Scientist: A lone tryptophan sits among the arginines and lysines of this site on a DNA alkylation repair enzyme from Prevotella.

The target sequence is MDLRSRLAKRIYREEVKQLASMAQSSFNDREFDEFFQLLYDEETRVSENVAWIMSCFNKDGRKRLINKKHLIIAEVMNTSSTTKARLLLTTLLRQPFSKEEITTPFLDFCLDNITNIAQPVAIKSLSIYVSYQQCRFFPELLQELEAILHTYDGIPLSPGMKCARTKVLQAIKKSKKKSIQQ

The starting minibinder, of 91 residues, is SSELKELIEELLEAIKNADLKRIAELHDEIAAQARKEGKELGIDKEIVEDWINKLFLARDFFEDDKGDYEDPSHDILLDAIDLGLKIFGLN

The predicted pose of the binder on its target:
Amino acid sequence: MDLRSRLAKRIYREEVKQLASMAQSSFNDREFDEFFQLLYDEETRVSENVAWIMSCFNKDGRKRLINKKHLIIAEVMNTSSTTKARLLLTTLLRQPFSKEEITTPFLDFCLDNITNIAQPVAIKSLSIYVSYQQCRFFPELLQELEAILHTYDGIPLSPGMKCARTKVLQAIKKSKKKSIQQ
Amino acid sequence: SSELKELIEELLEAIKNADLKRIAELHDEIAAQARKEGKELGIDKEIVEDWINKLFLARDFFEDDKGDYEDPSHDILLDAIDLGLKIFGLN
Repeated sequence: MDLRSRLAKRIYREEVKQLASMAQSSFNDREFDEFFQLLYDEETRVSENVAWIMSCFNKDGRKRLINKKHLIIAEVMNTSSTTKARLLLTTLLRQPFSKEEITTPFLDFCLDNITNIAQPVAIKSLSIYVSYQQCRFFPELLQELEAILHTYDGIPLSPGMKCARTKVLQAIKKSKKKSIQQ
Repeated sequence: SSELKELIEELLEAIKNADLKRIAELHDEIAAQARKEGKELGIDKEIVEDWINKLFLARDFFEDDKGDYEDPSHDILLDAIDLGLKIFGLN
């Protein structure tokens, strides 16, 4: 059974782990590029399963995505599948941003998600983390992110949003202490 | 049987029943208990905190899908739970 035909069906977490292992270690560059192109497949189940497999990559597998990060970013912003968006944001979260990779459209997309009532809660939670990974290079952007997170003071949050907000606010506070002491 | 394992099982039951009030109560209890048992077992604090974040993010995925078994979110939550059971030696 070819890969696309398999990904058009419901796969389960043990199969996903096996497919992630194959994509990371066994595929040559041509096979890996063919696998990655299935992220754009017209069949939603195929593209969502690709995103799920990539979200399961380990450190070595994520190296194979370095040159594809800009494509993943573009697809997060363009997809109508919230499942695919969550899995691609998870994939990006596990790949640290360099200062050169930060673009205004994606940064604004992430920051806007945090307070957008129409967004699913997991998209908001992931956007808090991915916003921090981008804002950490720019003190003025960290101040903006901090202000956004404080709009939630006293408001009940989902478990994931609560954890993300707490962890990122702590990281911003630590960054301020380091800056003052320098 | 550990108290953390019992809390994880309660979380699974609360998710199965869509008991949003119980889910909200459990996340703080799980985090507190995981920190306590991690310390008692000598588990690296960073490993425990990373697991807590992963588990709670996976719960957000599951809640957004309203527990649809055809969506990856259920499998992702089960993987996060299995990871915790492995980290704390509860499997």

Colleague: Every structure and outcome here is computed, and none is measured. Each design is compared with the baseline, meaning the best so far.

Scientist: Binder Ile76, in helix 4, rests against that tryptophan, target Trp52. Does I76F make a better binder?

Colleague: No, it is predicted to be poorer, so the baseline stays. Phenylalanine keeps the Trp52 contact and reaches target Leu87, but the ring may be too bulky to sit comfortably.

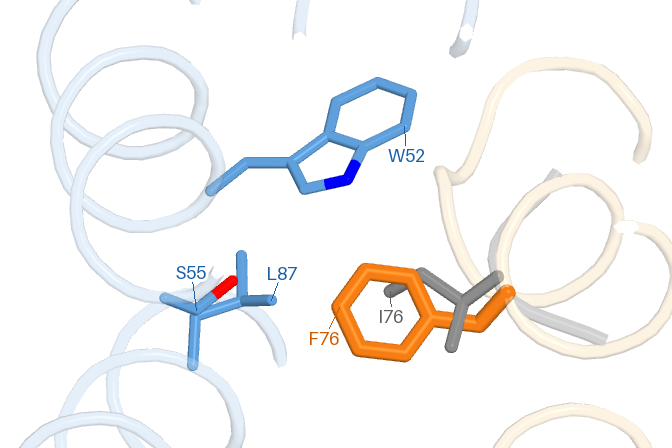
I76F near target Trp52 and Leu87, with the old side chain gray, the new one orange and target residues blue. Only one of the repeated predictions is pictured each time, with dashes for its possible hydrogen bonds; the text follows the consensus of the predictions, so the two can differ.

Scientist: Binder Arg59, in helix 3, touches target Pro159. Could R59V cost some grip?

Colleague: No, the predicted grip tightens, and this becomes the baseline. Valine still touches Pro159, while binder Phe56 gains a backbone hydrogen bond to target Gly160 and binder His27 meets target Lys162. A compact, uncharged residue probably settles better against this positive surface.

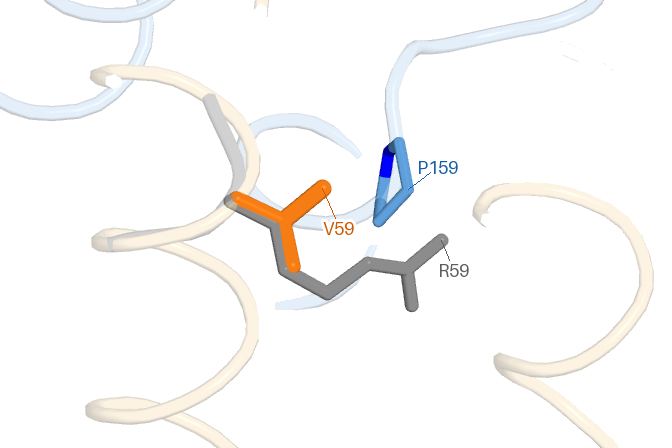
R59V beside target Pro159.

Scientist: Binder Leu78, in helix 4, lies against target Arg13. Does L78M improve, impair or maintain binding?

Colleague: It is expected to maintain it, so leucine stays. Methionine meets the same arginine, and either side chain can presumably cover its hydrocarbon stem.

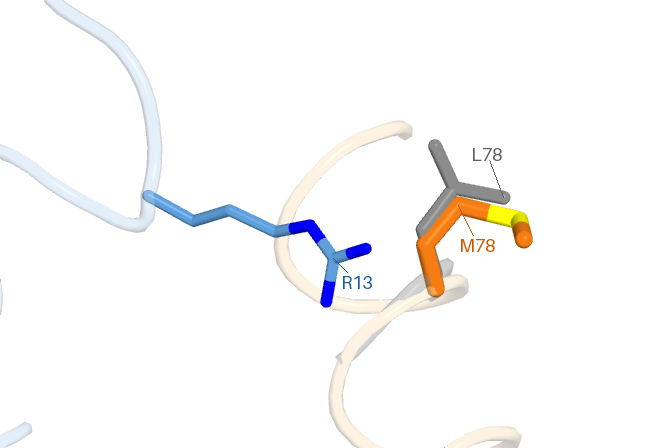
L78M beside target Arg13.

Scientist: Glu70, in the binder's loop, hydrogen bonds through its backbone to target Arg10. What is expected of E70Q?

Colleague: Probably unchanged binding, and the mutation is not kept. Glutamine retains the backbone bond and adds a hydrogen bond to target Arg45, with no evident benefit.

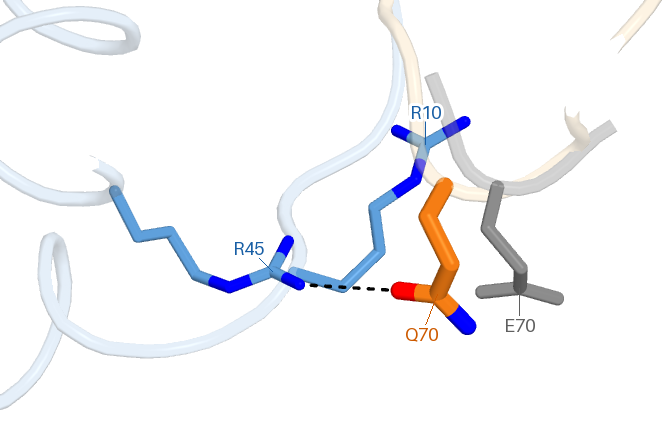
E70Q with target Arg10 and Arg45.

Scientist: Binder Leu57, in helix 3, meets target Leu126. Is L57H worse at binding?

Colleague: Yes, it is predicted to be worse. Histidine trades Leu126 for target Tyr129 and Gly160, hydrogen bonding to the tyrosine. Binder Phe56 and Asp60 lose their bonds to target Gly160 and Ser125, respectively, suggesting that the polar ring unsettles its neighbours.

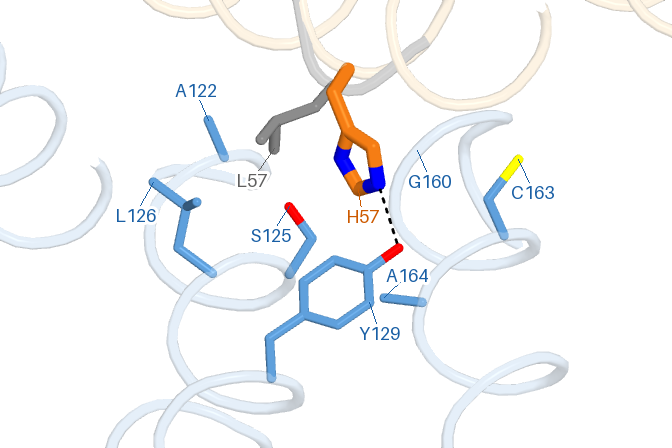
L57H with target Leu126, Tyr129 and Gly160.

Scientist: Binder Asp60, in helix 3, touches target Val121, Ala122 and Gly160, and hydrogen bonds to Ser125, Ser158 and the backbone of Gly160 and Met161. Is D60V a better binder?

Colleague: No, it is modelled as poorer. Valine preserves the packing but loses those hydrogen bonds, and binder Phe56 loses its backbone bond too. The target's polar groups are probably left without partners.

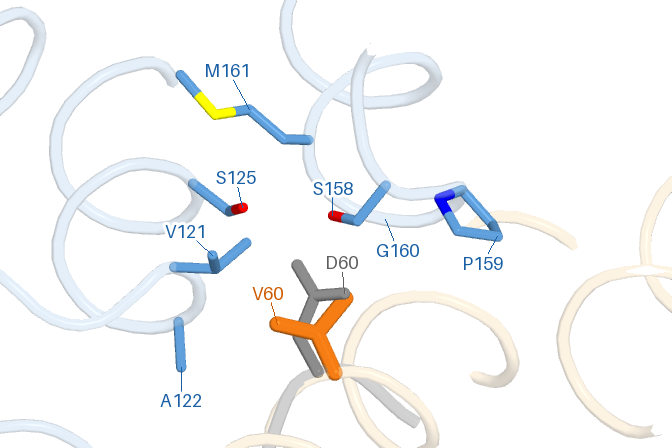
D60V among target Ser125, Ser158, Gly160 and Met161.

Scientist: Binder Asp50, earlier in helix 3, forms a salt bridge with target Lys167. Could D50H loosen the grip?

Colleague: No, the computed grip stays as before, and aspartate remains. Histidine finds no lasting contact, so the bridge seems to contribute little, as is common where water competes for the charges.

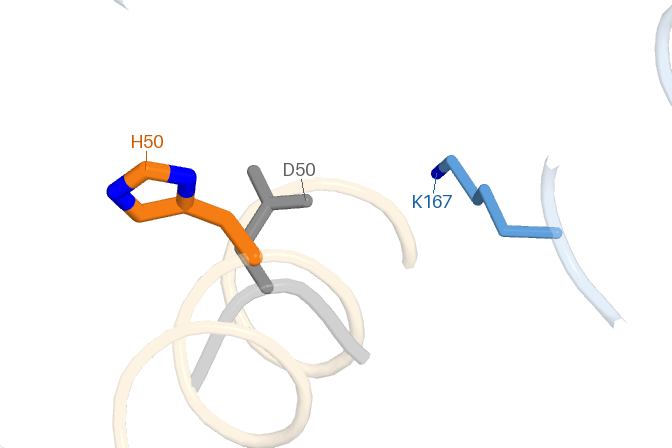
D50H near target Lys167.

Scientist: With R59V in place, binder Ile76 still touches target Trp52. How would you estimate the effect of I76F here?

Colleague: It is predicted to impair binding severely. The ring again touches target Trp52 and Leu87. Those contacts don't explain the size of the drop, though both baselines suggest isoleucine's shape fits better.

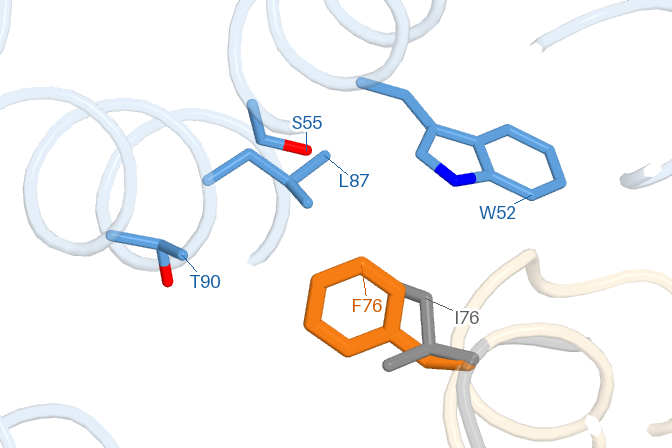
I76F with target Trp52, Leu87 and Thr90.

Scientist: In this baseline, Asp71 of the binder's loop only grazes target Arg10 and Thr83. What should we expect from D71S?

Colleague: Improved binding is predicted, and D71S joins R59V in the baseline. Serine's backbone hydrogen bonds to Arg10, and binder Glu70 gains a bond to target Tyr12, although binder His27 leaves target Lys162. A small neutral residue may let the loop sit more favorably.

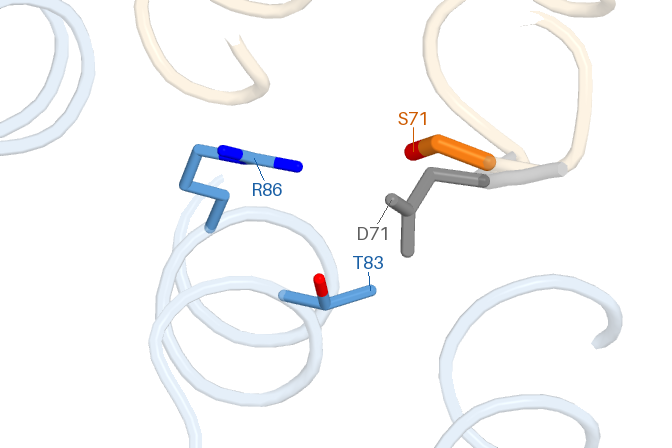
D71S near target Thr83 and Arg86.

Scientist: Binder Asp64, in helix 3, lies against target Pro120, Val121 and Ala122, hydrogen bonding to the backbone of the latter two. Does D64F bind worse?

Colleague: Yes, far worse in the prediction. Phenylalanine touches target Thr82 and Pro120 but cannot accept those hydrogen bonds. Aspartate probably caps the exposed backbone amides where a target helix begins, a job that packing cannot replace.

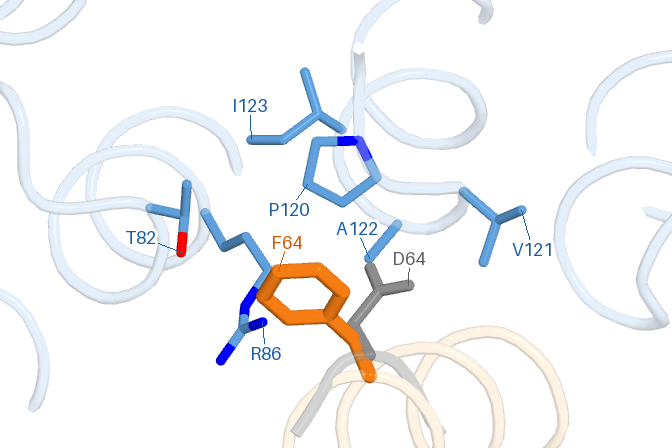
D64F with target Thr82, Pro120, Val121 and Ala122.

Scientist: Binder Asp60 still bonds to the target's two serines and nearby backbone. Is the D60M design a better binder?

Colleague: No, it is expected to be poorer. Methionine fits against target Val121, Ala122, Ser125 and Gly160 without hydrogen bonding, and salt bridges to target Lys162 and Lys167 disappear elsewhere. As with valine, a nonpolar side chain seems unable to satisfy this pocket.

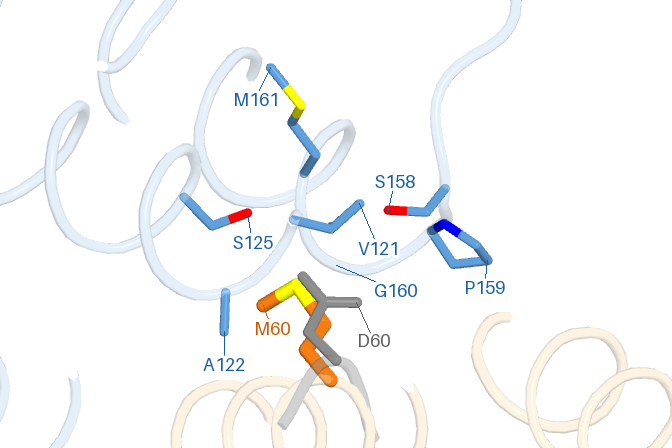
D60M among target Val121, Ala122, Ser125 and Gly160.

Scientist: Binder Phe61, in helix 3, contacts target Arg86, Ala122 and Leu126. Could F61M weaken the hold?

Colleague: No, the modelled hold is about the same, so phenylalanine stays. Methionine loses Leu126 but keeps the others, apparently supplying enough hydrophobic surface without a ring.

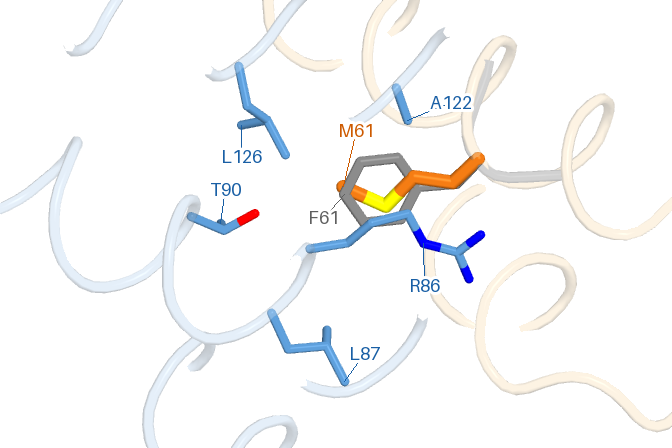
F61M with target Arg86, Ala122 and Leu126.

Scientist: Binder Phe56, in helix 3, leans on target Pro159 and Cys163, with its backbone bonded to Gly160. Does F56G improve, impair or maintain binding?

Colleague: It is predicted to improve it, and is carried forward. Glycine keeps the backbone bond, while binder Ala24 now meets Pro159 and binder Asn53 meets Cys163. Glycine usually costs helix stability, but removing the ring may let the binder's helices approach more closely.

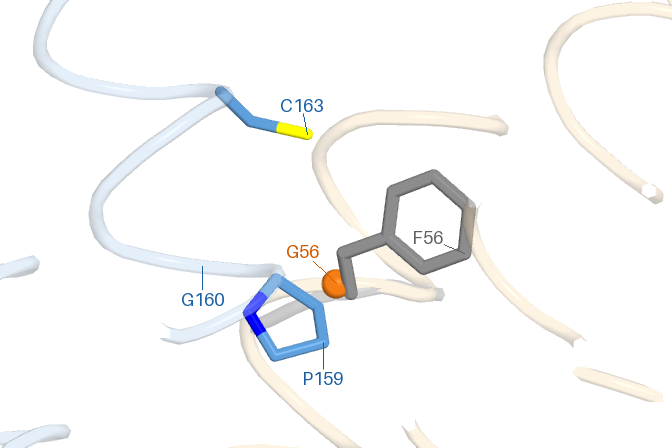
F56G with target Pro159, Gly160 and Cys163.

Scientist: Binder Glu70 now has a salt bridge and a backbone bond to target Arg10, plus the bond to Tyr12. What is the expected outcome of E70D?

Colleague: Probably no change in binding, so glutamate stays. The shorter acid loses Tyr12 but keeps both links to Arg10, and binder Tyr69 regains a backbone bond to that arginine, perhaps compensating.

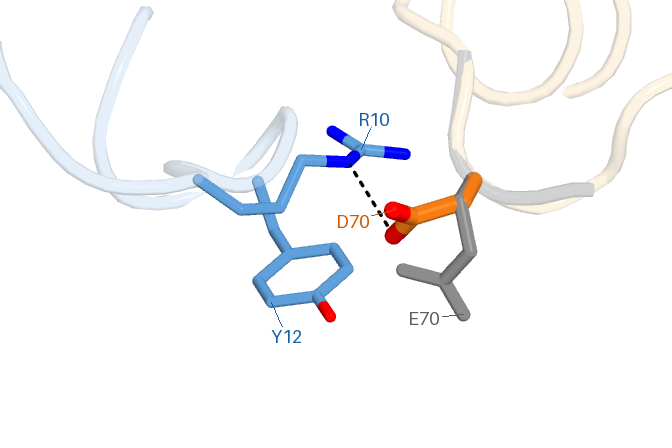
E70D with target Arg10 and Tyr12.

Scientist: Binder Leu78 still rests on target Arg13. Is L78I worse than the baseline?

Colleague: No, it is computed to be equivalent, and is not adopted. Isoleucine keeps the contact, as methionine does, so exact shape seems unimportant here.

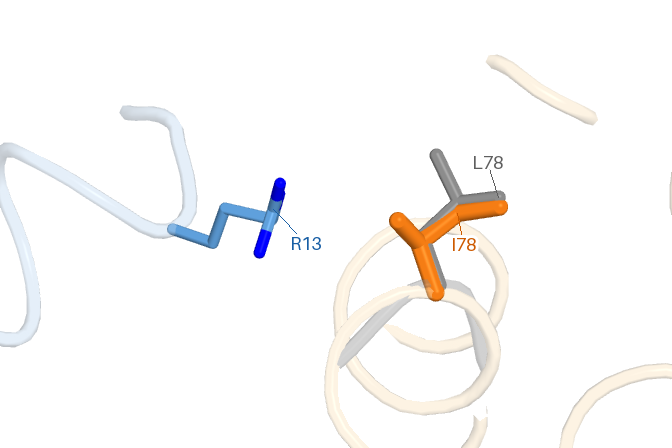
L78I beside target Arg13.

Scientist: Binder Asp79, in helix 4, lies against target Arg13 and forms salt bridges with it and Lys17. Does D79Y give a better binder?

Colleague: No, the two are predicted to be on par, and aspartate stays. Tyrosine gives up both bridges and lies along Lys17, while binder Asp75 gains contact with target Tyr12. The new packing may offset the lost charge pairing.

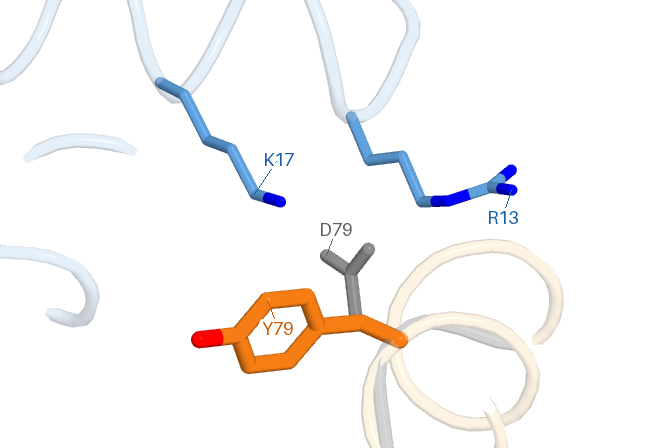
D79Y with target Arg13 and Lys17.

Scientist: Which design is best overall?

Colleague: F56G+R59V+D71S, which is predicted to bind far better than the start and has a confidently modelled interface.

Its sequence is SSELKELIEELLEAIKNADLKRIAELHDEIAAQARKEGKELGIDKEIVEDWINKLGLAVDFFEDDKGDYESPSHDILLDAIDLGLKIFGLN

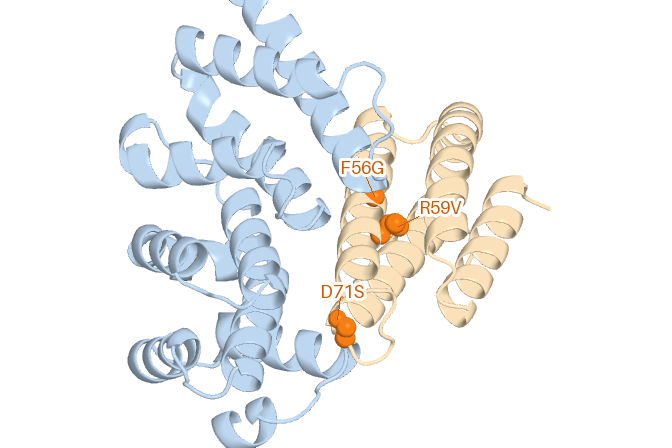
The whole final complex, with the target pale blue, the binder pale orange and the side chains that differ from the start as orange spheres.

Scientist: What does this target want from a binder?

Colleague: The predictions favor hydrogen bond acceptors on binder helix 3: Asp60 for the pocket around target Ser125, Ser158 and Gly160, and Asp64 for the backbone of target Val121 and Ala122. They favor small residues near target Pro159, with glycine at binder position 56 and valine at 59, and also serine at loop position 71. Aliphatic side chains suit the hydrophobic contacts, with binder Leu57 against target Leu126 and binder Ile76 against target Trp52.

Binder positions 50, 61, 70, 78 and 79 tolerate the mutations tried, even where salt bridges are lost. The changes to avoid, by these predictions, are nonpolar residues at 60 or 64, histidine at 57 and phenylalanine at 76, even when they reach additional target residues.